# Minibinder design against the NifA GAF domain

The target was the GAF domain of the Nif-specific regulatory protein from Sinorhizobium fredii.

Target sequence: SLEIKLANVINTLPALLPMRRGAIVVVGAEGEPETTATFGVEPPSSGARHIAAKAAIDRIVAKGAPLVVPDTCKSELFQDELQSIVSGTGQVTFIGVPMKADQETLGTLWIDRAKDGAATRTQFEEEVRFLSMVANLAARAV

Starting minibinder: MRRRDEPIREFAEYMEPMERKYLRVRREIEKILEEGGEPPEEMLRELERLKKMLEVLPKIFLMFN

Predicted complex (target, then binder):
Amino acid sequence: SLEIKLANVINTLPALLPMRRGAIVVVGAEGEPETTATFGVEPPSSGARHIAAKAAIDRIVAKGAPLVVPDTCKSELFQDELQSIVSGTGQVTFIGVPMKADQETLGTLWIDRAKDGAATRTQFEEEVRFLSMVANLAARAV
Amino acid sequence: MRRRDEPIREFAEYMEPMERKYLRVRREIEKILEEGGEPPEEMLRELERLKKMLEVLPKIFLMFN
Repeated sequence: SLEIKLANVINTLPALLPMRRGAIVVVGAEGEPETTATFGVEPPSSGARHIAAKAAIDRIVAKGAPLVVPDTCKSELFQDELQSIVSGTGQVTFIGVPMKADQETLGTLWIDRAKDGAATRTQFEEEVRFLSMVANLAARAV
Repeated sequence: MRRRDEPIREFAEYMEPMERKYLRVRREIEKILEEGGEPPEEMLRELERLKKMLEVLPKIFLMFN
């Protein structure tokens, strides 16, 4: 099933690149989350009103473009969710890409990890390319 | 079909340079060993990373195709 395939993908990615958390979020016609597969992310416990990285997901879907945030503490997109979670672990880098079929963005694939002060623009570009390729393969199943 | 072909093309375009880099790094390691040297740890880690990517990515591709 789609849910199983997406779960397999997101759980395989930690073996291929450094990541702490990640998710694949498929959205419906109105931008609402319909299917979610996660790694290292707790599901919403009550109310189901919060999903991790919601503002970043919305930005990626709206623009149909990748989003790299080397330090989430410096981004308005992360003001209300990641500050308290990562206060004891240091700075966090977020990388997210759209899942695309034809001219339509069907969702996102994103990961985060502890910020690496040695990370380069070229490394981020390579990771975006990799994640985009994976996300677009997954879009075929949606 | 553009939708059907785009992810397949992206996969191939991602895999081709990775495969070339794997072969290049492997040959460099083999040359160092033939000359009696010891490959740098960084080079060995890169080879292992590339090998893992080349083993796993086709499985992901087949999952969706």

All structures and effects described here came from computation, and none was measured in the laboratory.

## Step 1: p.Arg3His/p.Leu57Val

Predicted binding was about the same, so the starting design remained the reference. Binder Arg3 had only grazed target Arg140, and histidine made no lasting contact. In the binder's second helix, Leu57 had packed against target Phe130 and Met133, while the shorter valine reached only Phe130. A smaller hydrophobic side chain appeared tolerable there.

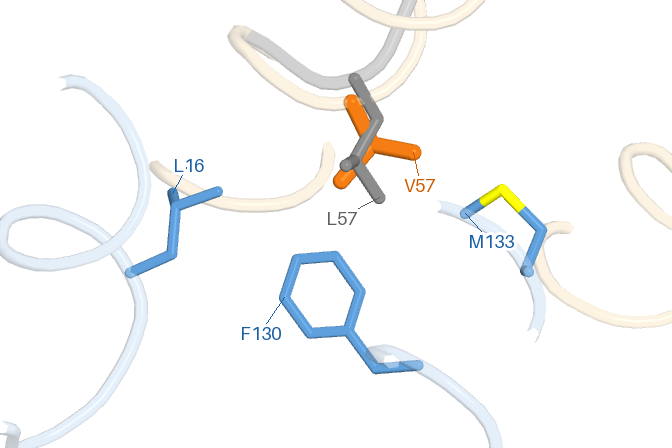
Close-up of p.Leu57Val with target Leu16, Phe130 and Met133, showing the old side chain in gray, the new one in orange and target residues in blue. Each close-up shows one of several predicted models, with close polar atoms joined by dashes; the discussion ignores those that don't recur across predictions.

## Step 2: p.Arg3Glu/p.Lys52Tyr

This variant was expected to be a weaker binder and was set aside. Binder Lys52 had rested on target Leu16, and Arg3 had brushed target Arg140. A rigid ring may have fitted less well than lysine's flexible chain, but the variant could not be placed reliably on the target, leaving the cause open.

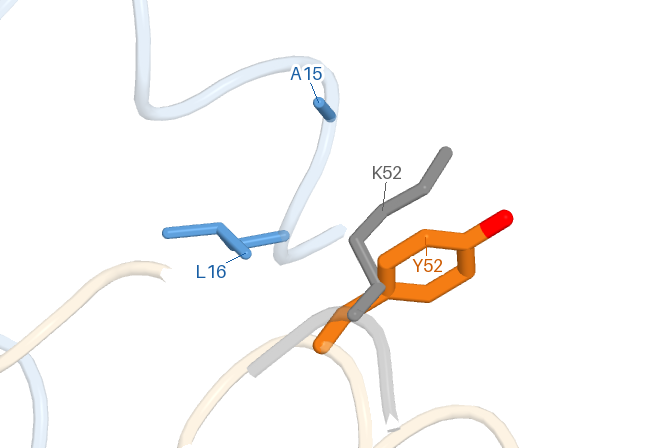
Position 52 in p.Lys52Tyr, beside target Ala15 and Leu16.

## Step 3: p.Arg4Lys/p.Ile8Pro/p.Phe11His/p.Asn65Ser

Predicted binding was weaker, and the reference stood. Binder Phe11 had lightly touched target Met133 and Leu137, and the terminal Asn65 had hydrogen-bonded to target Arg140. Arg4 and Ile8 had no stable contacts. No dependable binding geometry emerged, possibly because proline disturbed the binder's first helix or histidine was too polar for its surroundings.

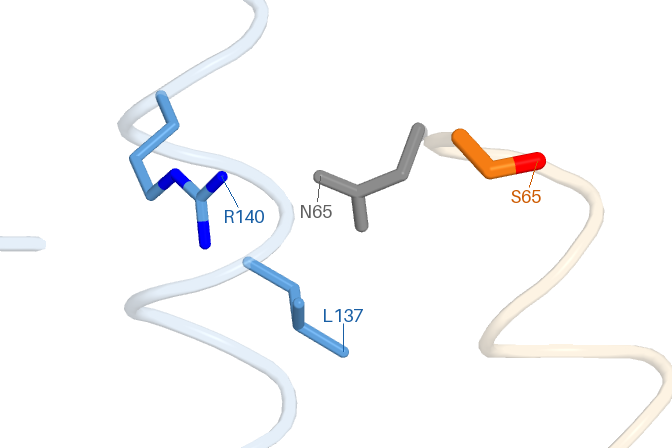
The p.Asn65Ser substitution near target Leu137 and Arg140.

## Step 4: p.Phe64Glu/p.Asn65Trp

Weaker predicted binding ruled out this pair. Binder Phe64 had occupied a largely hydrophobic pocket formed by target Lys5, Leu6, Val9, Leu137, Ala138 and Ala141. Burying a carboxylate there would probably be costly, and tryptophan replaced the asparagine that had bonded to target Arg140. The variant's placement was too uncertain to check either explanation.

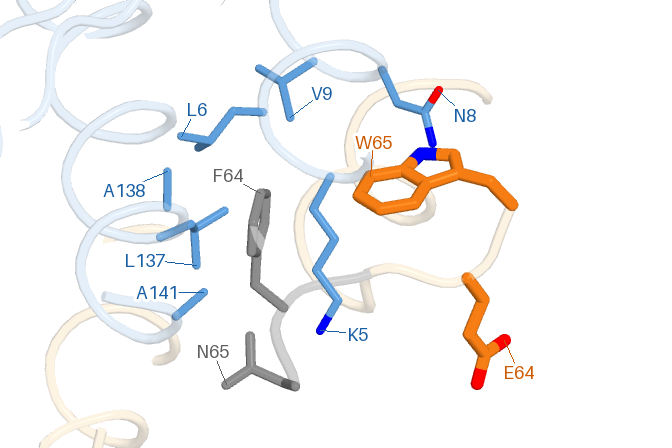
The p.Phe64Glu/p.Asn65Trp variant laid onto the earlier pose, with target Lys5, Val9, Leu137 and Ala141.

## Step 5: p.Tyr14Phe/p.Pro17Glu

Predicted binding was stronger, and this design became the reference. Binder Phe14 kept tyrosine's packing against target Arg129, Phe130 and Met133, suggesting that the hydroxyl was dispensable. Where Pro17 had made no stable contact, Glu17 formed a salt bridge with target Arg129, and binder Lys21 gained one with target Glu126. These charge pairs, perhaps helped by removing a proline from the helix, plausibly explained the gain, although the substitutions were not tested separately.

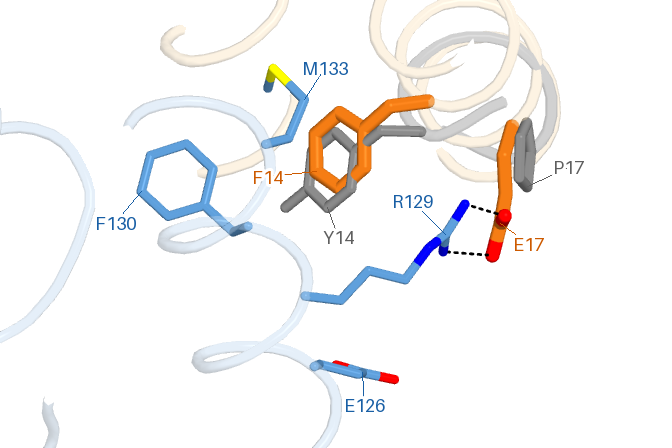
Close-up of p.Tyr14Phe/p.Pro17Glu facing target Glu126, Arg129, Phe130 and Met133.

## Step 6: p.Pro7Lys/p.Phe11Gln/p.Phe14Ser/p.Lys52Glu

The result was expected to be a much weaker binder and was dropped. Binder Lys7 traded proline's packing on target Asn136, Leu137 and Arg140 for a hydrogen bond to the target's Lys100 backbone. Gln11 likewise traded packing on target Met133 and Leu137 for bonds to Arg140 and the Met133 backbone. Ser14 retained only Met133, and Glu52 scarcely reached target Leu16. The new polar contacts apparently could not replace the lost hydrophobic packing.

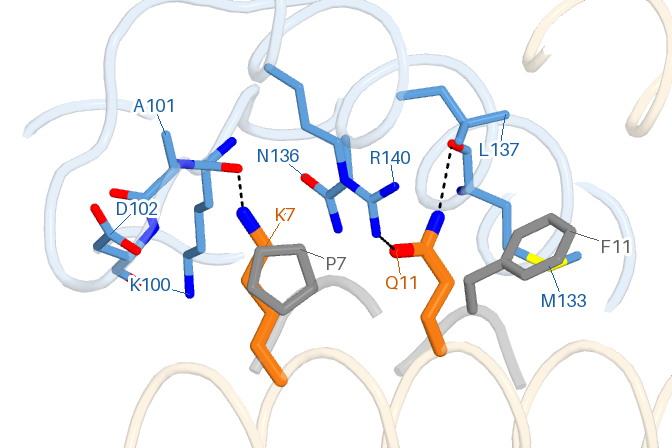
The p.Pro7Lys/p.Phe11Gln substitutions, with the old binder laid onto the new pose, near target Lys100, Met133, Leu137 and Arg140.

## Step 7: p.Arg4Phe/p.Lys52Glu/p.Leu57Tyr/p.Phe64Ile

Predicted binding was far weaker, leaving the reference unchanged. Every replaced residue had contacted the target: binder Arg4 at Arg140, Lys52 at Leu16, Leu57 at Phe130 and Met133, and Phe64 in the pocket. Tyrosine may have crowded position 57, or beta-branched isoleucine may have fitted the pocket poorly. Without a credible model of the complex, neither could be singled out.

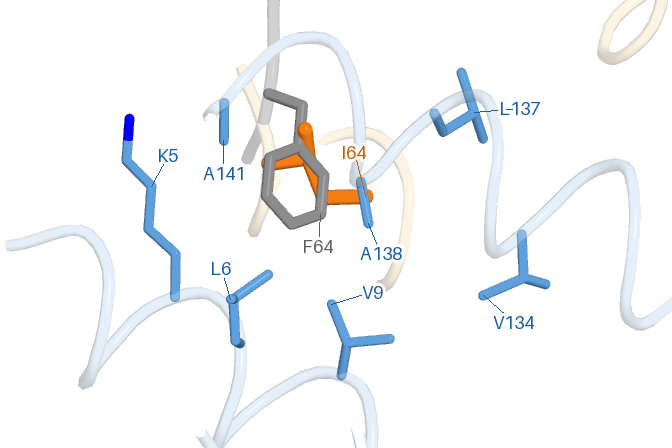
Position 64 in p.Phe64Ile, among target Leu6, Val9, Val134, Leu137 and Ala138.

## Step 8: p.Leu57Glu/p.Phe61Val/p.Phe64Trp/p.Asn65Asp

This combination was expected to be a far weaker binder and was discarded. It put a charge where binder Leu57 had met target Phe130 and Met133, shortened the side chain lying on target Leu137, enlarged the pocket residue and altered the partner of target Arg140. The charge and the extra bulk were plausible liabilities, but no trustworthy pose was obtained.

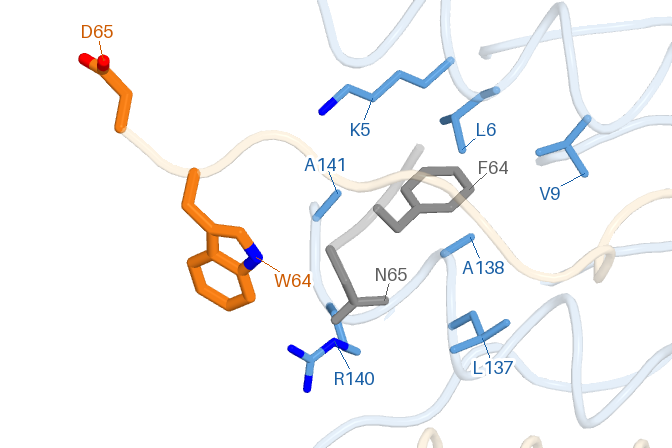
The p.Phe64Trp/p.Asn65Asp substitutions laid onto the earlier pose, with target Val9, Leu137, Arg140 and Ala141.

## Step 9: p.Arg3Gly/p.Arg4Glu/p.Ile8Val/p.Met53Asp

Much weaker predicted binding kept the reference in place. Binder Met53 had packed on target Phe130, which aspartate hardly reached, and Val8 loosened isoleucine's contact with target Arg140. Glu4 kept the backbone hydrogen bond to Arg140, and position 3 stayed peripheral. Binder Met63 also lost its bond to target Lys5. Placing aspartate beside a hydrophobic surface seemed the likeliest cost.

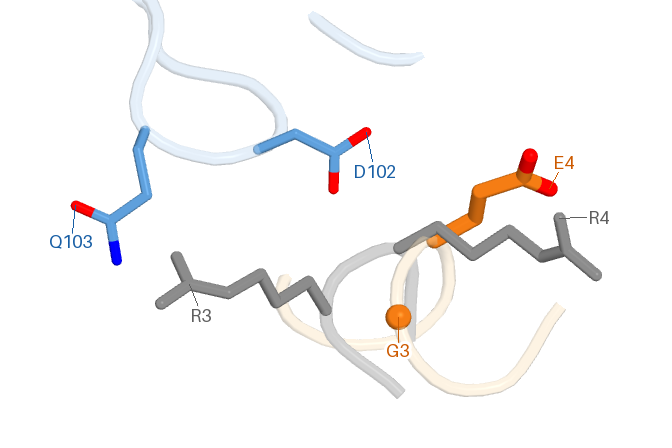
Close-up of p.Arg3Gly/p.Arg4Glu near target Asp102 and Gln103.

## Step 10: p.Arg49His/p.Leu57Glu

Predicted binding was much weaker, and neither substitution was kept. The variant had no convincing placement. Since binder Arg49 had merely skimmed target Leu16, suspicion fell on the glutamate facing target Phe130 and Met133. Together with steps 1 and 8, this suggested that position 57 could shrink but needed to stay nonpolar.

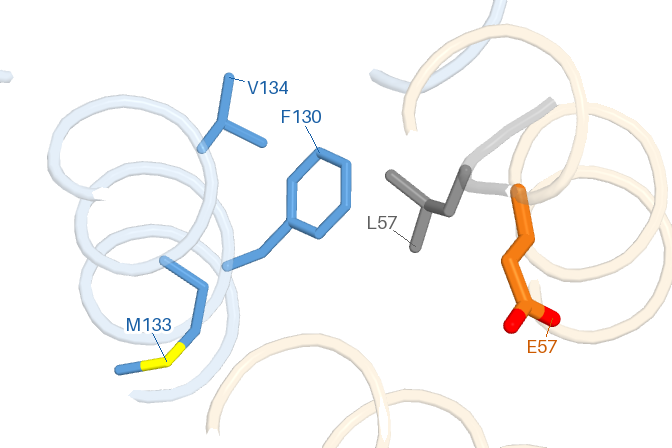
The p.Leu57Glu substitution opposite target Phe130, Met133 and Val134.

## Step 11: p.Glu10Trp/p.Arg49Asn

The pair was expected to make a much weaker binder, so the reference held. Binder Trp10 packed on target Met133, Asn136 and Leu137, where glutamate had been marginal, and position 49 stayed in faint contact with target Leu16. However, binder Pro7 lost Asn136 and Leu137, and Arg4 lost its bond to target Arg140. The large ring may have displaced the contacts of its neighbours.

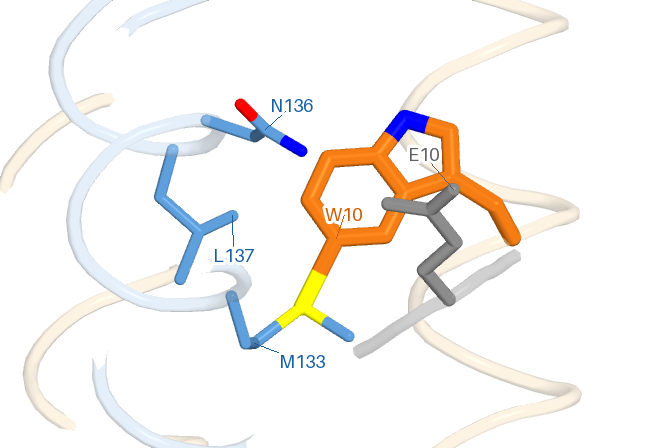
Position 10 in p.Glu10Trp, against target Met133, Asn136 and Leu137.

## Step 12: p.Met63Ile/p.Asn65Thr

Stronger predicted binding made this the new reference. Binder Ile63 kept methionine's packing on target Lys5 and Asn8 and added Val9, while the backbone bond to Lys5 disappeared. Thr65 gave up the bond to target Arg140. Elsewhere, binder Phe11 reached target Val134 and Ile60 reached Thr12, as Leu57 lost Met133 and Phe61 eased off Leu137. The rearranged packing apparently outweighed the lost hydrogen bonds, though neither substitution could be credited alone.

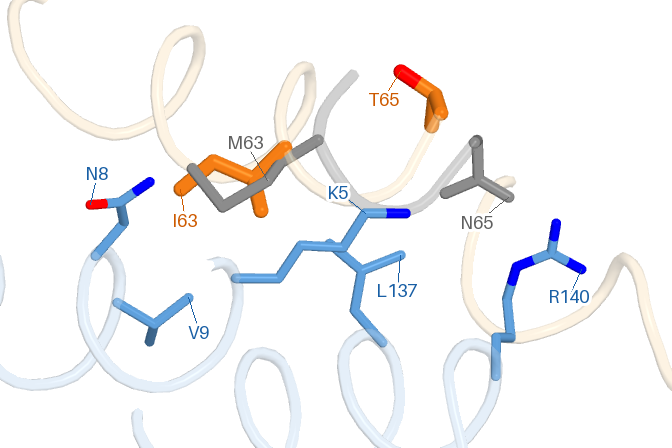
Close-up of p.Met63Ile/p.Asn65Thr with target Lys5, Asn8, Val9, Leu137 and Arg140.

## Step 13: p.Lys52Trp/p.Ile63Glu

Predicted binding was far weaker, and the variant was rejected. Binder Glu63 restored the backbone bond to target Lys5 and hydrogen-bonded to Asn8, but lost Val9. Trp52 packed on target Ala15, which lysine had only brushed, while binder Pro7 lost target Arg140. As in step 12, nonpolar packing at position 63 seemed worth more than hydrogen bonds, although tryptophan may have shared the blame.

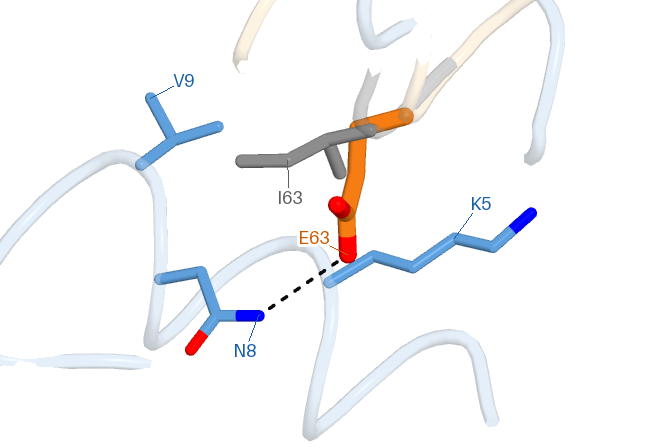
The p.Ile63Glu substitution beside target Lys5, Asn8 and Val9.

## Step 14: p.Glu17Asp/p.Phe64Tyr

This design was expected to be a much weaker binder and went no further. Binder Asp17 preserved the salt bridge with target Arg129. Tyr64 stayed in the pocket and bonded to the target's Lys5 backbone, but lost Leu6. Binder Phe11 and Ile63 also lost target Val134 and Val9, respectively. Accommodating the hydroxyl may have loosened the surrounding packing.

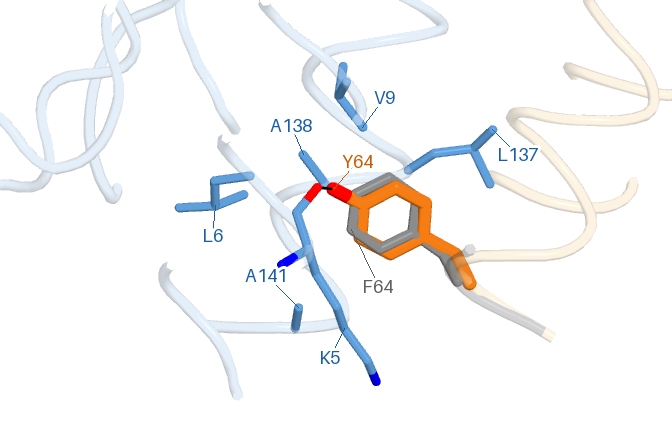
Position 64 in p.Phe64Tyr, with target Lys5, Leu6, Val9, Leu137, Ala138 and Ala141.

## Step 15: p.Pro7Glu/p.Val56Leu

Predicted binding was much weaker, so the reference stayed. Binder Glu7 formed a salt bridge with target Arg140 but lost proline's contact with Asn136, and Leu56 added target Thr12 to valine's contact with Leu16. Meanwhile, binder Arg4 and Ile8 lost Arg140, and Phe11 lost target Val134. With further contacts gained elsewhere, the changes did not clearly explain so large a decline.

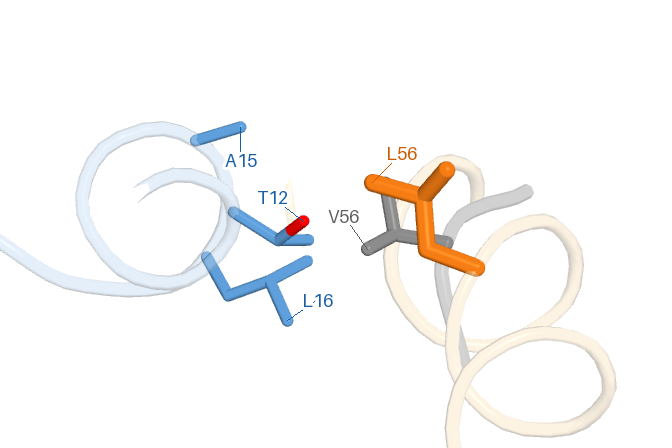
Close-up of p.Val56Leu near target Thr12, Ala15 and Leu16.

## Step 16: p.Asp5Glu/p.Glu10Ile/p.Phe14Leu/p.Lys21Leu

The variant was expected to be a far weaker binder and was not retained. Binder Leu14 kept target Met133 but lost Arg129 and Phe130, and Leu21 could not form lysine's salt bridge with target Glu126. The binder shifted, with position 10 moving from Met133 to target Arg140 and Glu5 making no lasting contact. Losing both the ring and the charge pair probably unseated the first helix.

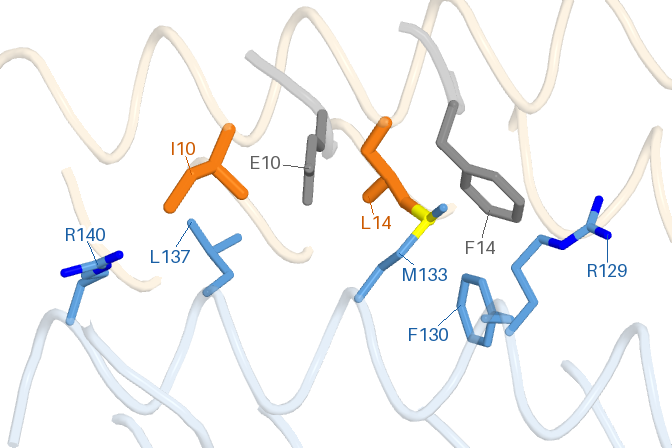
The p.Glu10Ile/p.Phe14Leu substitutions with target Arg129, Phe130, Met133, Leu137 and Arg140.

## Step 17: p.Glu10Ala/p.Glu42Lys/p.Phe61Lys/p.Phe64Leu

Predicted binding was stronger, and the variant took over as the reference. Binder Leu64 kept target Val9, Leu137 and Ala138 while giving up Lys5, Leu6 and Ala141. Ala10 eased away from target Met133, position 61 still only grazed Leu137, and position 42 stayed off the interface. Binder Ile60 gained target Val134. Smaller side chains may have let the helices settle better, but the contacts neither established this nor identified the responsible substitution.

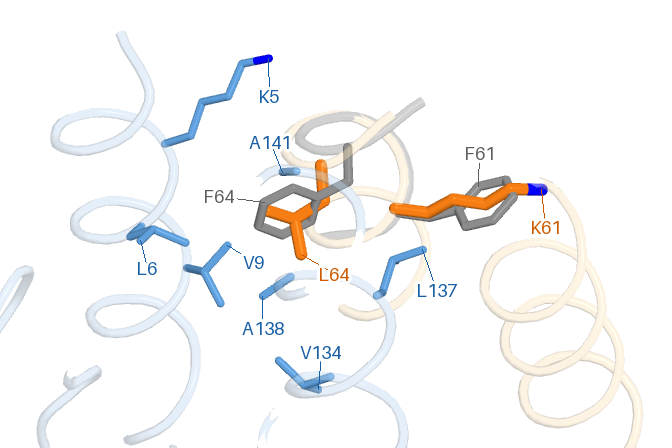
Close-up of p.Phe61Lys/p.Phe64Leu with target Val9, Val134, Leu137 and Ala138.

## Step 18: p.Arg4Glu/p.Ala10Val/p.Phe14Leu/p.Lys21His

Far weaker predicted binding left the reference as it was. Binder Glu4 kept the backbone bond to target Arg140, and Val10 packed more fully than alanine on target Met133. However, Leu14 lost target Arg129, His21 lost the salt bridge with Glu126, and binder Ile60 lost Thr12 and Val134. The pattern resembled step 16, though positions 14 and 21 changed together both times.

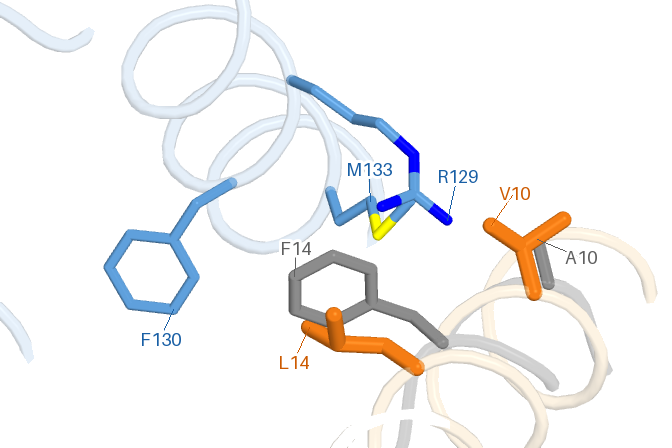
The p.Ala10Val/p.Phe14Leu substitutions facing target Arg129, Phe130 and Met133.

## The resulting design

The best design came from step 17 and also carried the substitutions of steps 5 and 12. Its interface was modelled with confidence, and it was expected to be a much stronger binder than the starting design.

Final sequence: MRRRDEPIRAFAEFMEEMERKYLRVRREIEKILEEGGEPPEKMLRELERLKKMLEVLPKIKLILT

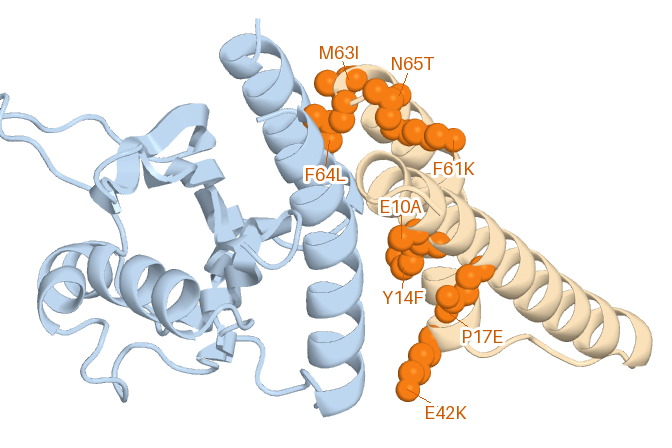
The whole final complex, with the target in pale blue, the binder in pale orange and side chains that differ from the start as orange spheres.

## What the predictions favored

The predictions favored a hydrophobic core with charge pairs at its edge. On the binder's first helix, Phe11 covered target Met133, Val134 and Leu137, and Phe14 covered Arg129, Phe130 and Met133. Glu17 and Lys21 complemented target Arg129 and Glu126. Binder Pro7 packed on target Leu137, while Ile8 and the Arg4 backbone engaged Arg140.

On the second helix, moderately sized nonpolar side chains were preferred. Binder Met53 and Leu57 met target Phe130, Val56 and Ile60 spanned Thr12, Leu16 and Val134, and the flexible Lys52 lay over Ala15 and Leu16. Ile63 reached target Val9, and leucine or phenylalanine at position 64 occupied the pocket beside Leu137 and Ala138.

Most substitutions were tested in groups, so the warnings are inferences. The predictions disfavored acidic residues at binder positions 52, 53, 57, 63 and 64, large rings at 10 and 52, and tyrosine, tryptophan or isoleucine at 64. They also disfavored losing the phenylalanines at 11 and 14 or the lysine at 21. Added hydrogen bonds and salt bridges did not improve predicted binding when they came at the expense of core packing.